# Nanobody mutations at the surface of a bacterial PIN domain protein

The target was a bacterial PIN domain-containing protein, and the sequence used may represent only one domain of it. The binding site was a largely helical surface, with a smaller contribution from loops. The binder was a nanobody (VHH).

Target sequence: MTDFKRVFVDTSPIIYYLENSALYRDKIKHFFEMCLDNNIEIVTSTITVEEYLVFPYASGRMEFADNFKRFIAYMNIQVIEIDCEIAEQAAKIRGKFKHFKAMDSLQIAAAKVSKCDMFFTNDKQLKQEKELPCMTMDDL

Starting nanobody sequence: EVQLVESGGGQVETGGSLRLSCQASGSTSDIYAMAWFRQRPGKEREFVATIFAYSGSTTYGSSVKGRFTISRDNAKSTVYLQMNSLKPEDTAVYYCYAYEIGDQSWGQGTQVTVSS

Backbone model:
Amino acid sequence: MTDFKRVFVDTSPIIYYLENSALYRDKIKHFFEMCLDNNIEIVTSTITVEEYLVFPYASGRMEFADNFKRFIAYMNIQVIEIDCEIAEQAAKIRGKFKHFKAMDSLQIAAAKVSKCDMFFTNDKQLKQEKELPCMTMDDL
Amino acid sequence: EVQLVESGGGQVETGGSLRLSCQASGSTSDIYAMAWFRQRPGKEREFVATIFAYSGSTTYGSSVKGRFTISRDNAKSTVYLQMNSLKPEDTAVYYCYAYEIGDQSWGQGTQVTVSS
Repeated sequence: MTDFKRVFVDTSPIIYYLENSALYRDKIKHFFEMCLDNNIEIVTSTITVEEYLVFPYASGRMEFADNFKRFIAYMNIQVIEIDCEIAEQAAKIRGKFKHFKAMDSLQIAAAKVSKCDMFFTNDKQLKQEKELPCMTMDDL
Repeated sequence: EVQLVESGGGQVETGGSLRLSCQASGSTSDIYAMAWFRQRPGKEREFVATIFAYSGSTTYGSSVKGRFTISRDNAKSTVYLQMNSLKPEDTAVYYCYAYEIGDQSWGQGTQVTVSS
């Protein structure tokens, strides 16, 4: 049984799952199933929506956009909007961790403001933010 | 950030072949799709082919399907476009494109000219 009840999922685990990565797909599938089975809330933000959808729109491959939207709905993933409170928290994070990109700081801020107790990403540099536990796909 | 450098363009006769290369450098671990686009004279940039980084799936624009093949060499961080059975209407500037999470990158383009 895991200790977290509300996990924020960054864009990369969703891509690896939906793109059918041979290395990670089954591990990520098991993680999402474990969350559903144990009533762990799965959260992401509108940044994930933007980041995933850029390529479908650039390439005209709208079946990928539809599949993403169905996945969000099927897994009952809560999508957090980025507001001023999240933006200010992101500025504090980015001011502290000068190697963090703006979008990464906003994702972490969204997770913190929405009271997530785990952050799931594939970027190991984000483990430097210690106030929010961070897991990567290697931890699965 | 990812930088893309295309090579392999040039002049070829109708029916000929060329192989374009696009070498990616910088932080490439977050790239989820690489693609080729082209811009024919007087036309908008159009989709040619895509390869997804994790699945290896490929898709093609209808005008090139069956004649062009996109492939990759992960050890060299390089994506290729093998262009066979070239036609004059394939004359264009070919652009490499990479989408990484949080960013997208375009190459400077390489000219392909197919003569009659």

Residues are numbered sequentially along each chain, not by an antibody convention. All structures and effects on binding were computed predictions, not measurements. Each candidate was made from, and compared with, the best design at that point, called the reference.

In the starting complex, target F55 was surrounded by binder residues from all three complementarity-determining regions (CDRs): Y32 and A33 in CDR1, T50 and F52 in CDR2, and Y97 and Y99 in CDR3. The loops also reached target I15, Y16, E19 and E51. Binder framework residues F37 and F47 rested on target A58 and S59, respectively.

## The CDR loops around target Y16 and F55

The CDR2 mutation Y54→R left the binder's predicted hold on the target far looser than that of the starting design. The tyrosine had lain against target Y16 and S21 and formed a hydrogen bond with Y16. The arginine variant could not be placed reliably on the target, so its contacts were unknown. A long, flexible, positively charged side chain may have been a poor substitute for a neutral ring at this site.

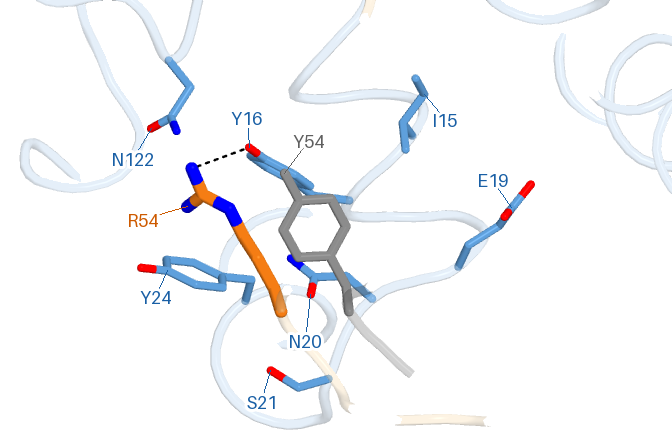
Binder Y54→R near target Y16, E19 and S21, with the old side chain in gray, the new one in orange and target residues in blue. The close-ups each come from a single predicted structure, whose polar contacts are dashed; the text follows the consensus of the predictions, so the two can differ.

Applied to the reference, Y99→R in CDR3 was predicted to disfavor binding. The tyrosine had covered target V54 and F55 while forming a hydrogen bond to the backbone of target E51. No dependable arrangement of the mutant complex emerged. Although arginine can in principle pair with a glutamate, it probably could not replace a ring that combined nonpolar packing with a well-placed hydroxyl.

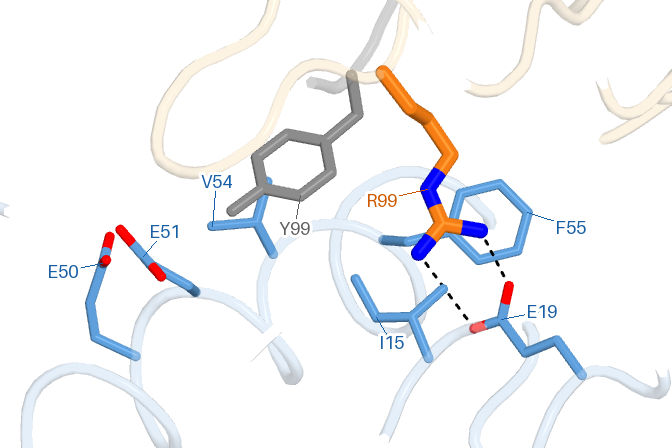
Binder Y99→R with target E51, V54 and F55.

The next candidate combined S29→N and Y32→N in CDR1 with F52→S and S55→H in CDR2, and according to the model it likely diminished binding greatly. Binder Y32 had contacted target I15 and F55 and hydrogen-bonded to the backbone of target Y52, while binder F52 had met target E19, F55 and F64. The two original serines had only grazed the target. Exchanging aromatic rings for small polar groups was a plausible cause, but the binding geometry was uncertain and the mutations could not be assessed separately.

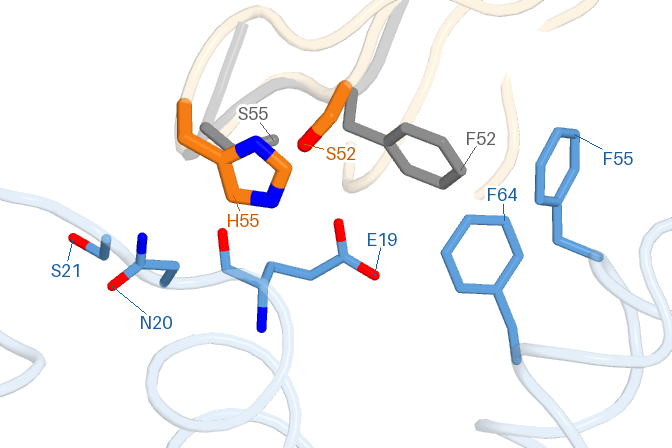
Binder S55→H and F52→S near target E19, N20, F55 and F64, with the variant superimposed on the earlier design's pose.

When F52→N and Y54→L in CDR2 were introduced together with Y97→E and G102→T in CDR3, the modelled complex was far weaker. The set removed binder rings that had faced target F55 (F52 and Y97) and target Y16 (Y54), whereas binder G102 had only brushed target E51. The new contacts could not be established. Lost aromatic surface and a carboxylate placed near a hydrophobic patch may both have contributed.

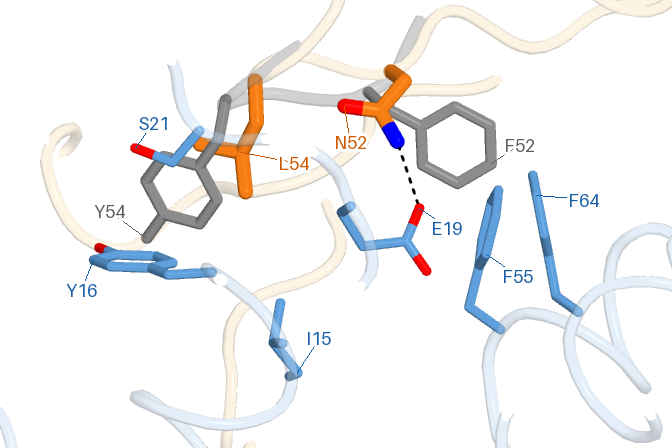
Binder Y54→L and F52→N with target Y16, E19, F55 and F64.

Predicted binding after Y97→F in CDR3 was weaker. The tyrosine had leaned on target F55, and phenylalanine kept the ring while removing only the hydroxyl, yet the variant had no well-defined placement. That hydroxyl had shown no hydrogen bond to the target, so the contacts did not explain the loss. The starting design remained the reference.

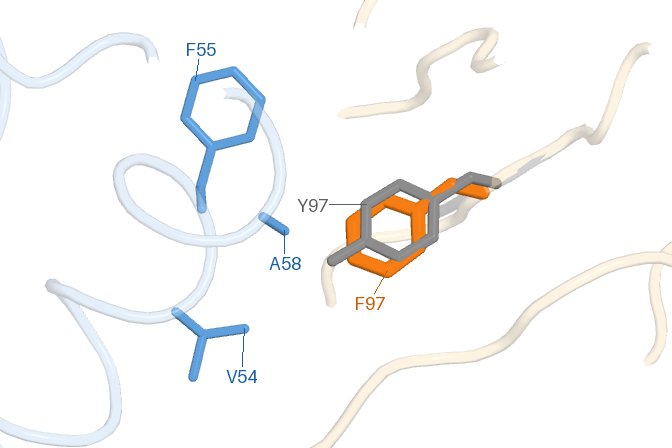
Binder Y97→F with target V54, F55 and A58.

## CDR1 positions 32 and 33

The A33→V variant's computed affinity for the target appeared far higher than that of the reference. Both alanine and valine contacted target F55, so the residue kept the same partner. Valine's additional methyl groups probably filled space beside the phenyl ring and buried more nonpolar surface. The mutation was carried forward in the new reference.

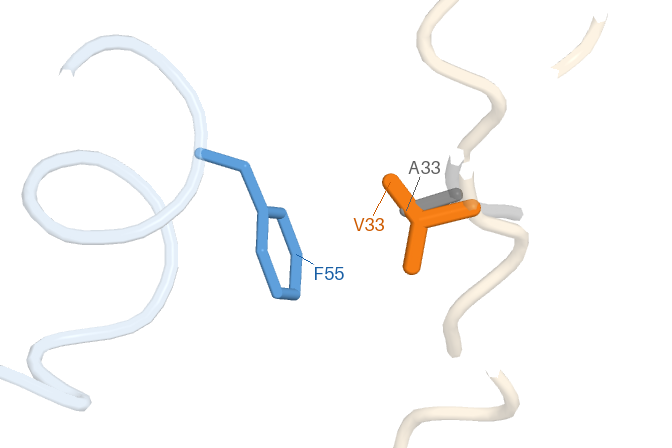
Binder A33→V beside target F55.

Y32→W tightened the binder's predicted hold further. In the V33 reference, binder Y32 had rested only on target I15. Tryptophan retained that contact, extended to target E19 and Y52, and formed a hydrogen bond with E19. Its larger ring system and NH donor plausibly suited a patch where nonpolar side chains adjoin a carboxylate. The design with W32 and V33 became the reference.

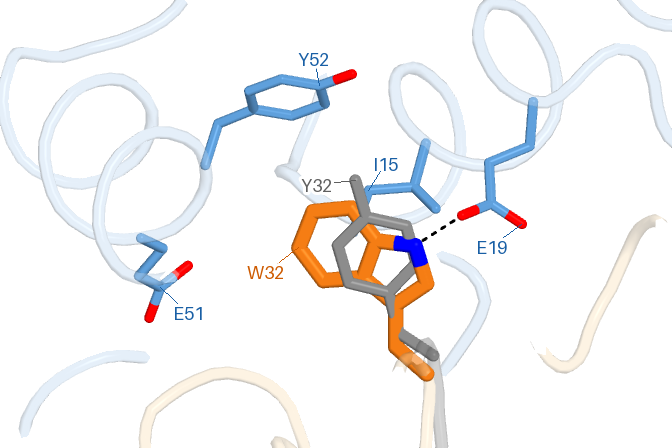
Binder Y32→W with target I15, E19, E51 and Y52.

Applied to this reference, V33→Y strongly disfavored binding in the prediction. Tyrosine still touched target F55, as valine had, but binder W32 lost its hydrogen bond to target E19, and binder F37 lost contact with target S59. Changes at such separate points suggested that the ring was too large and displaced the nanobody. Position 33 thus seemed to have a preferred size, with valine ahead of both a smaller and a larger residue, and V33 was retained.

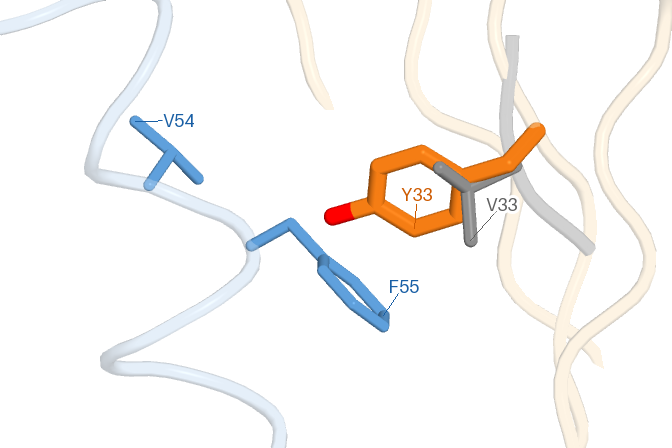
Binder V33→Y with target V54 and F55.

## Aromatic contacts and their surroundings

According to the model, Y54→F in CDR2 likely had no appreciable effect on binding. Phenylalanine lay against target I15, Y16 and E19, just as tyrosine did in the reference. The hydroxyl therefore appeared dispensable in this setting, unlike that of binder Y97 in the starting design. With no advantage to the mutation, Y54 was kept.

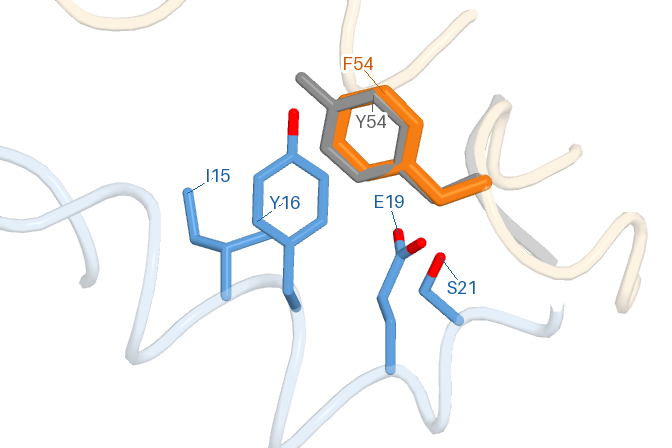
Binder Y54→F with target I15, Y16, E19 and S21.

When Y97→R was introduced in CDR3, the predicted complex was much weaker. Arginine gave up the tyrosine's contact with target F55 and only skimmed target A58. Binder W32 also shifted onto target F55, losing its contacts with target E19 and Y52, including the hydrogen bond. A new salt bridge from binder D30 to target K101 and a hydrogen bond from binder Y54 to target Y16 did not compensate. The tyrosine at position 97 may have helped to seat the whole interface, and it stayed in place.

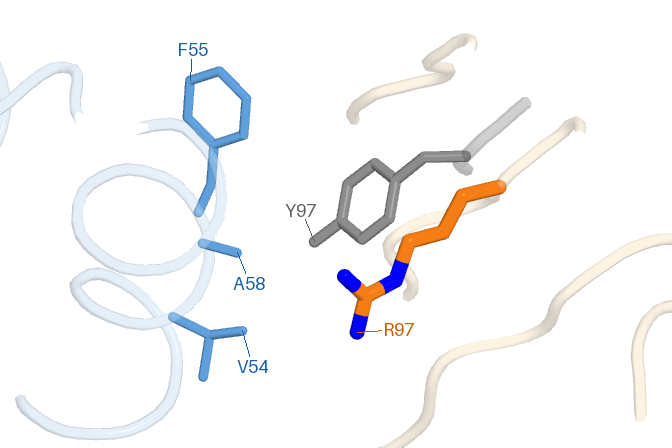
Binder Y97→R with target V54, F55 and A58.

Computed binding after D30→G in CDR1 was about the same. Neither aspartate nor glycine made a persistent contact with the target. Elsewhere, binder S55 gained packing and a backbone hydrogen bond with target E19, while binder W32 ceased to pack against that residue. These shifts may have offset each other, and the reference was unchanged.

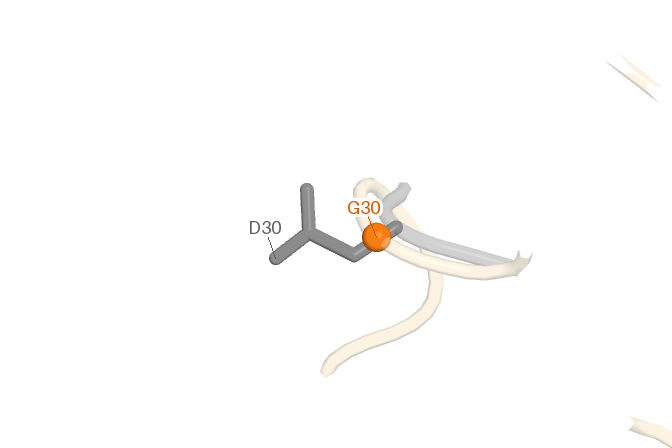
Binder D30→G, with no target residue near enough to be drawn.

For the W32→L variant in CDR1, modelled affinity seemed far lower than that of the reference. Leucine touched target I15 and Y16 but lacked the tryptophan's contacts with target E19 and Y52. In CDR2, binder F52 also separated from target F55, and binder Y54 from target I15. Hydrophobicity alone was apparently insufficient here, and the broad, flat indole may also have supported the neighboring loop. W32 was retained.

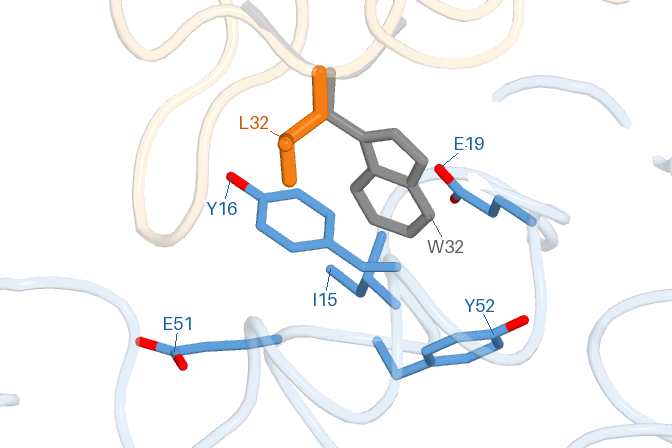
Binder W32→L with target I15, Y16, E19 and Y52.

Y54→Q in CDR2 left the predicted hold on the target essentially as it was. Glutamine kept the contact with target Y16 and exchanged those with target I15 and E19 for packing and a hydrogen bond at target S21. A neutral polar residue could apparently stand in for the ring. Binder W32 also lost its hydrogen bond to target E19 without a net penalty, suggesting that this bond was not essential. The mutation was not adopted.

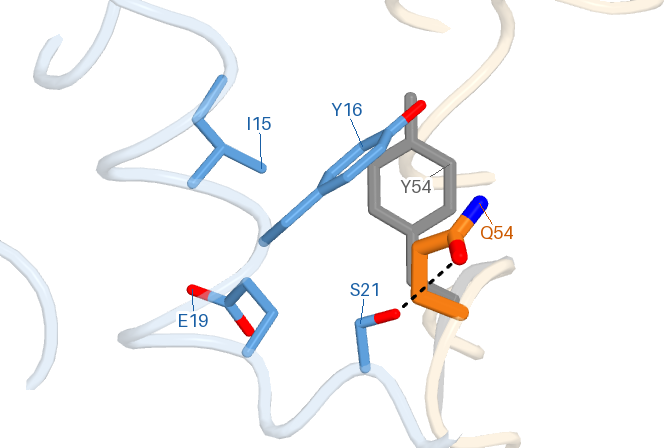
Binder Y54→Q with target I15, Y16, E19 and S21.

## The rim of the interface

Applied to the reference, S55→H in CDR2 was computed to disfavor binding. Serine had made only glancing contact with target E19. Histidine formed a hydrogen bond to that residue's backbone, while the bond from binder W32 to E19 disappeared. Because the same bond had been lost without cost in the Y54→Q candidate, it was at most a partial explanation, and the bulkier histidine may also have crowded the site. S55 was kept.

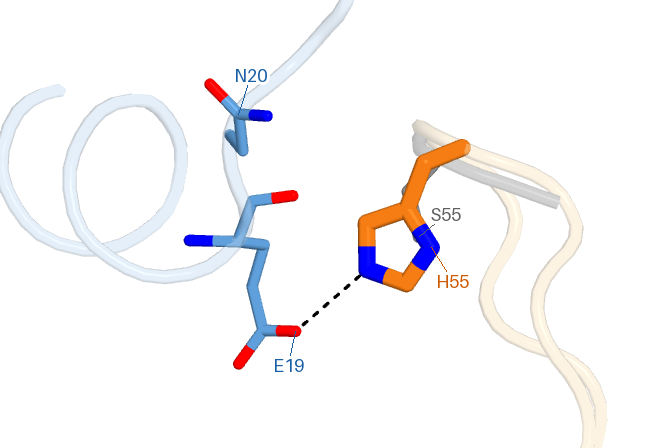
Binder S55→H with target E19 and N20.

A candidate combining D30→G in CDR1, A53→T in CDR2, and E100→K and D103→E in CDR3 likely enhanced binding, according to the model. Binder T53 lightly touched target E19, whereas alanine had had no consistent partner. Binder E100 had been in marginal contact with target K101, and none of G30, K100 or E103 engaged the target consistently. Elsewhere, binder A35 gained contact with target F55 and binder S55 with target E19, while binder I101 lost contact with target S12.

The benefit may have come from a subtle repositioning of the loops, since the mutated residues' own contacts did not account for it. D30→G had been neutral alone, and no single mutation could be credited. All four were carried forward.

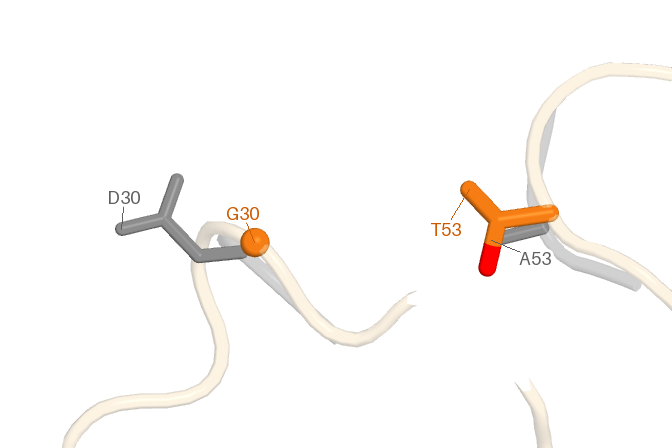
Binder A53→T and D30→G, with no target residue near enough to be drawn.

## The complete interface

The best design carried D30→G, Y32→W, A33→V, A53→T, E100→K and D103→E. Its predicted binding was far stronger than that of the starting nanobody, and its interface was modelled with confidence.

Final nanobody sequence: EVQLVESGGGQVETGGSLRLSCQASGSTSGIWVMAWFRQRPGKEREFVATIFTYSGSTTYGSSVKGRFTISRDNAKSTVYLQMNSLKPEDTAVYYCYAYKIGEQSWGQGTQVTVSS

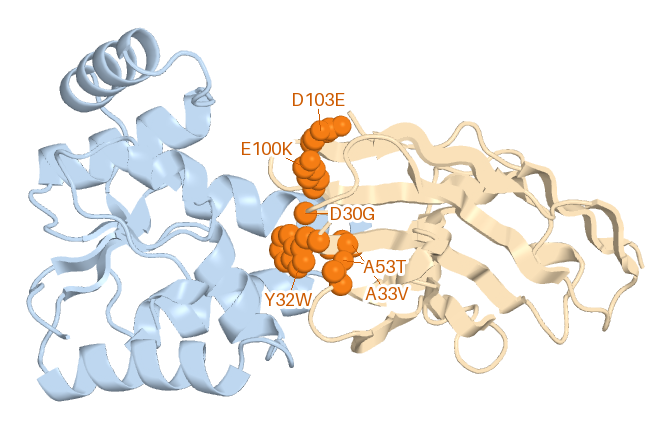
The whole final complex, with the target in pale blue, the binder in pale orange and side chains that differ from the start as orange spheres.

The predictions favored a close, largely nonpolar enclosure of target F55, formed by binder V33, A35, T50, F52 and Y97. Position 33 was best served by a compact, branched side chain, and position 97 by tyrosine. Alongside them, binder Y99 joined packing on target V54 with a hydrogen bond to the backbone of target E51. Binder I101 covered target T11, I15 and E51, and framework residues F37 and F47 lay over target A58, S59 and R61, although these three binder positions were never varied.

At the patch around target I15, Y16 and E19, the predictions favored a large aromatic residue, tryptophan, at binder position 32. Binder position 54 was more permissive, accepting the uncharged tyrosine, phenylalanine and glutamine about equally, while position 55 did better with serine than with histidine.

The predictions argued against arginine at binder positions 54, 97 and 99, phenylalanine at 97, a bulky ring at 33, leucine at 32, and sets of mutations that removed several interface aromatics together. Overall, they favored preserving the aromatic contacts and matching side-chain size closely to the space around target F55.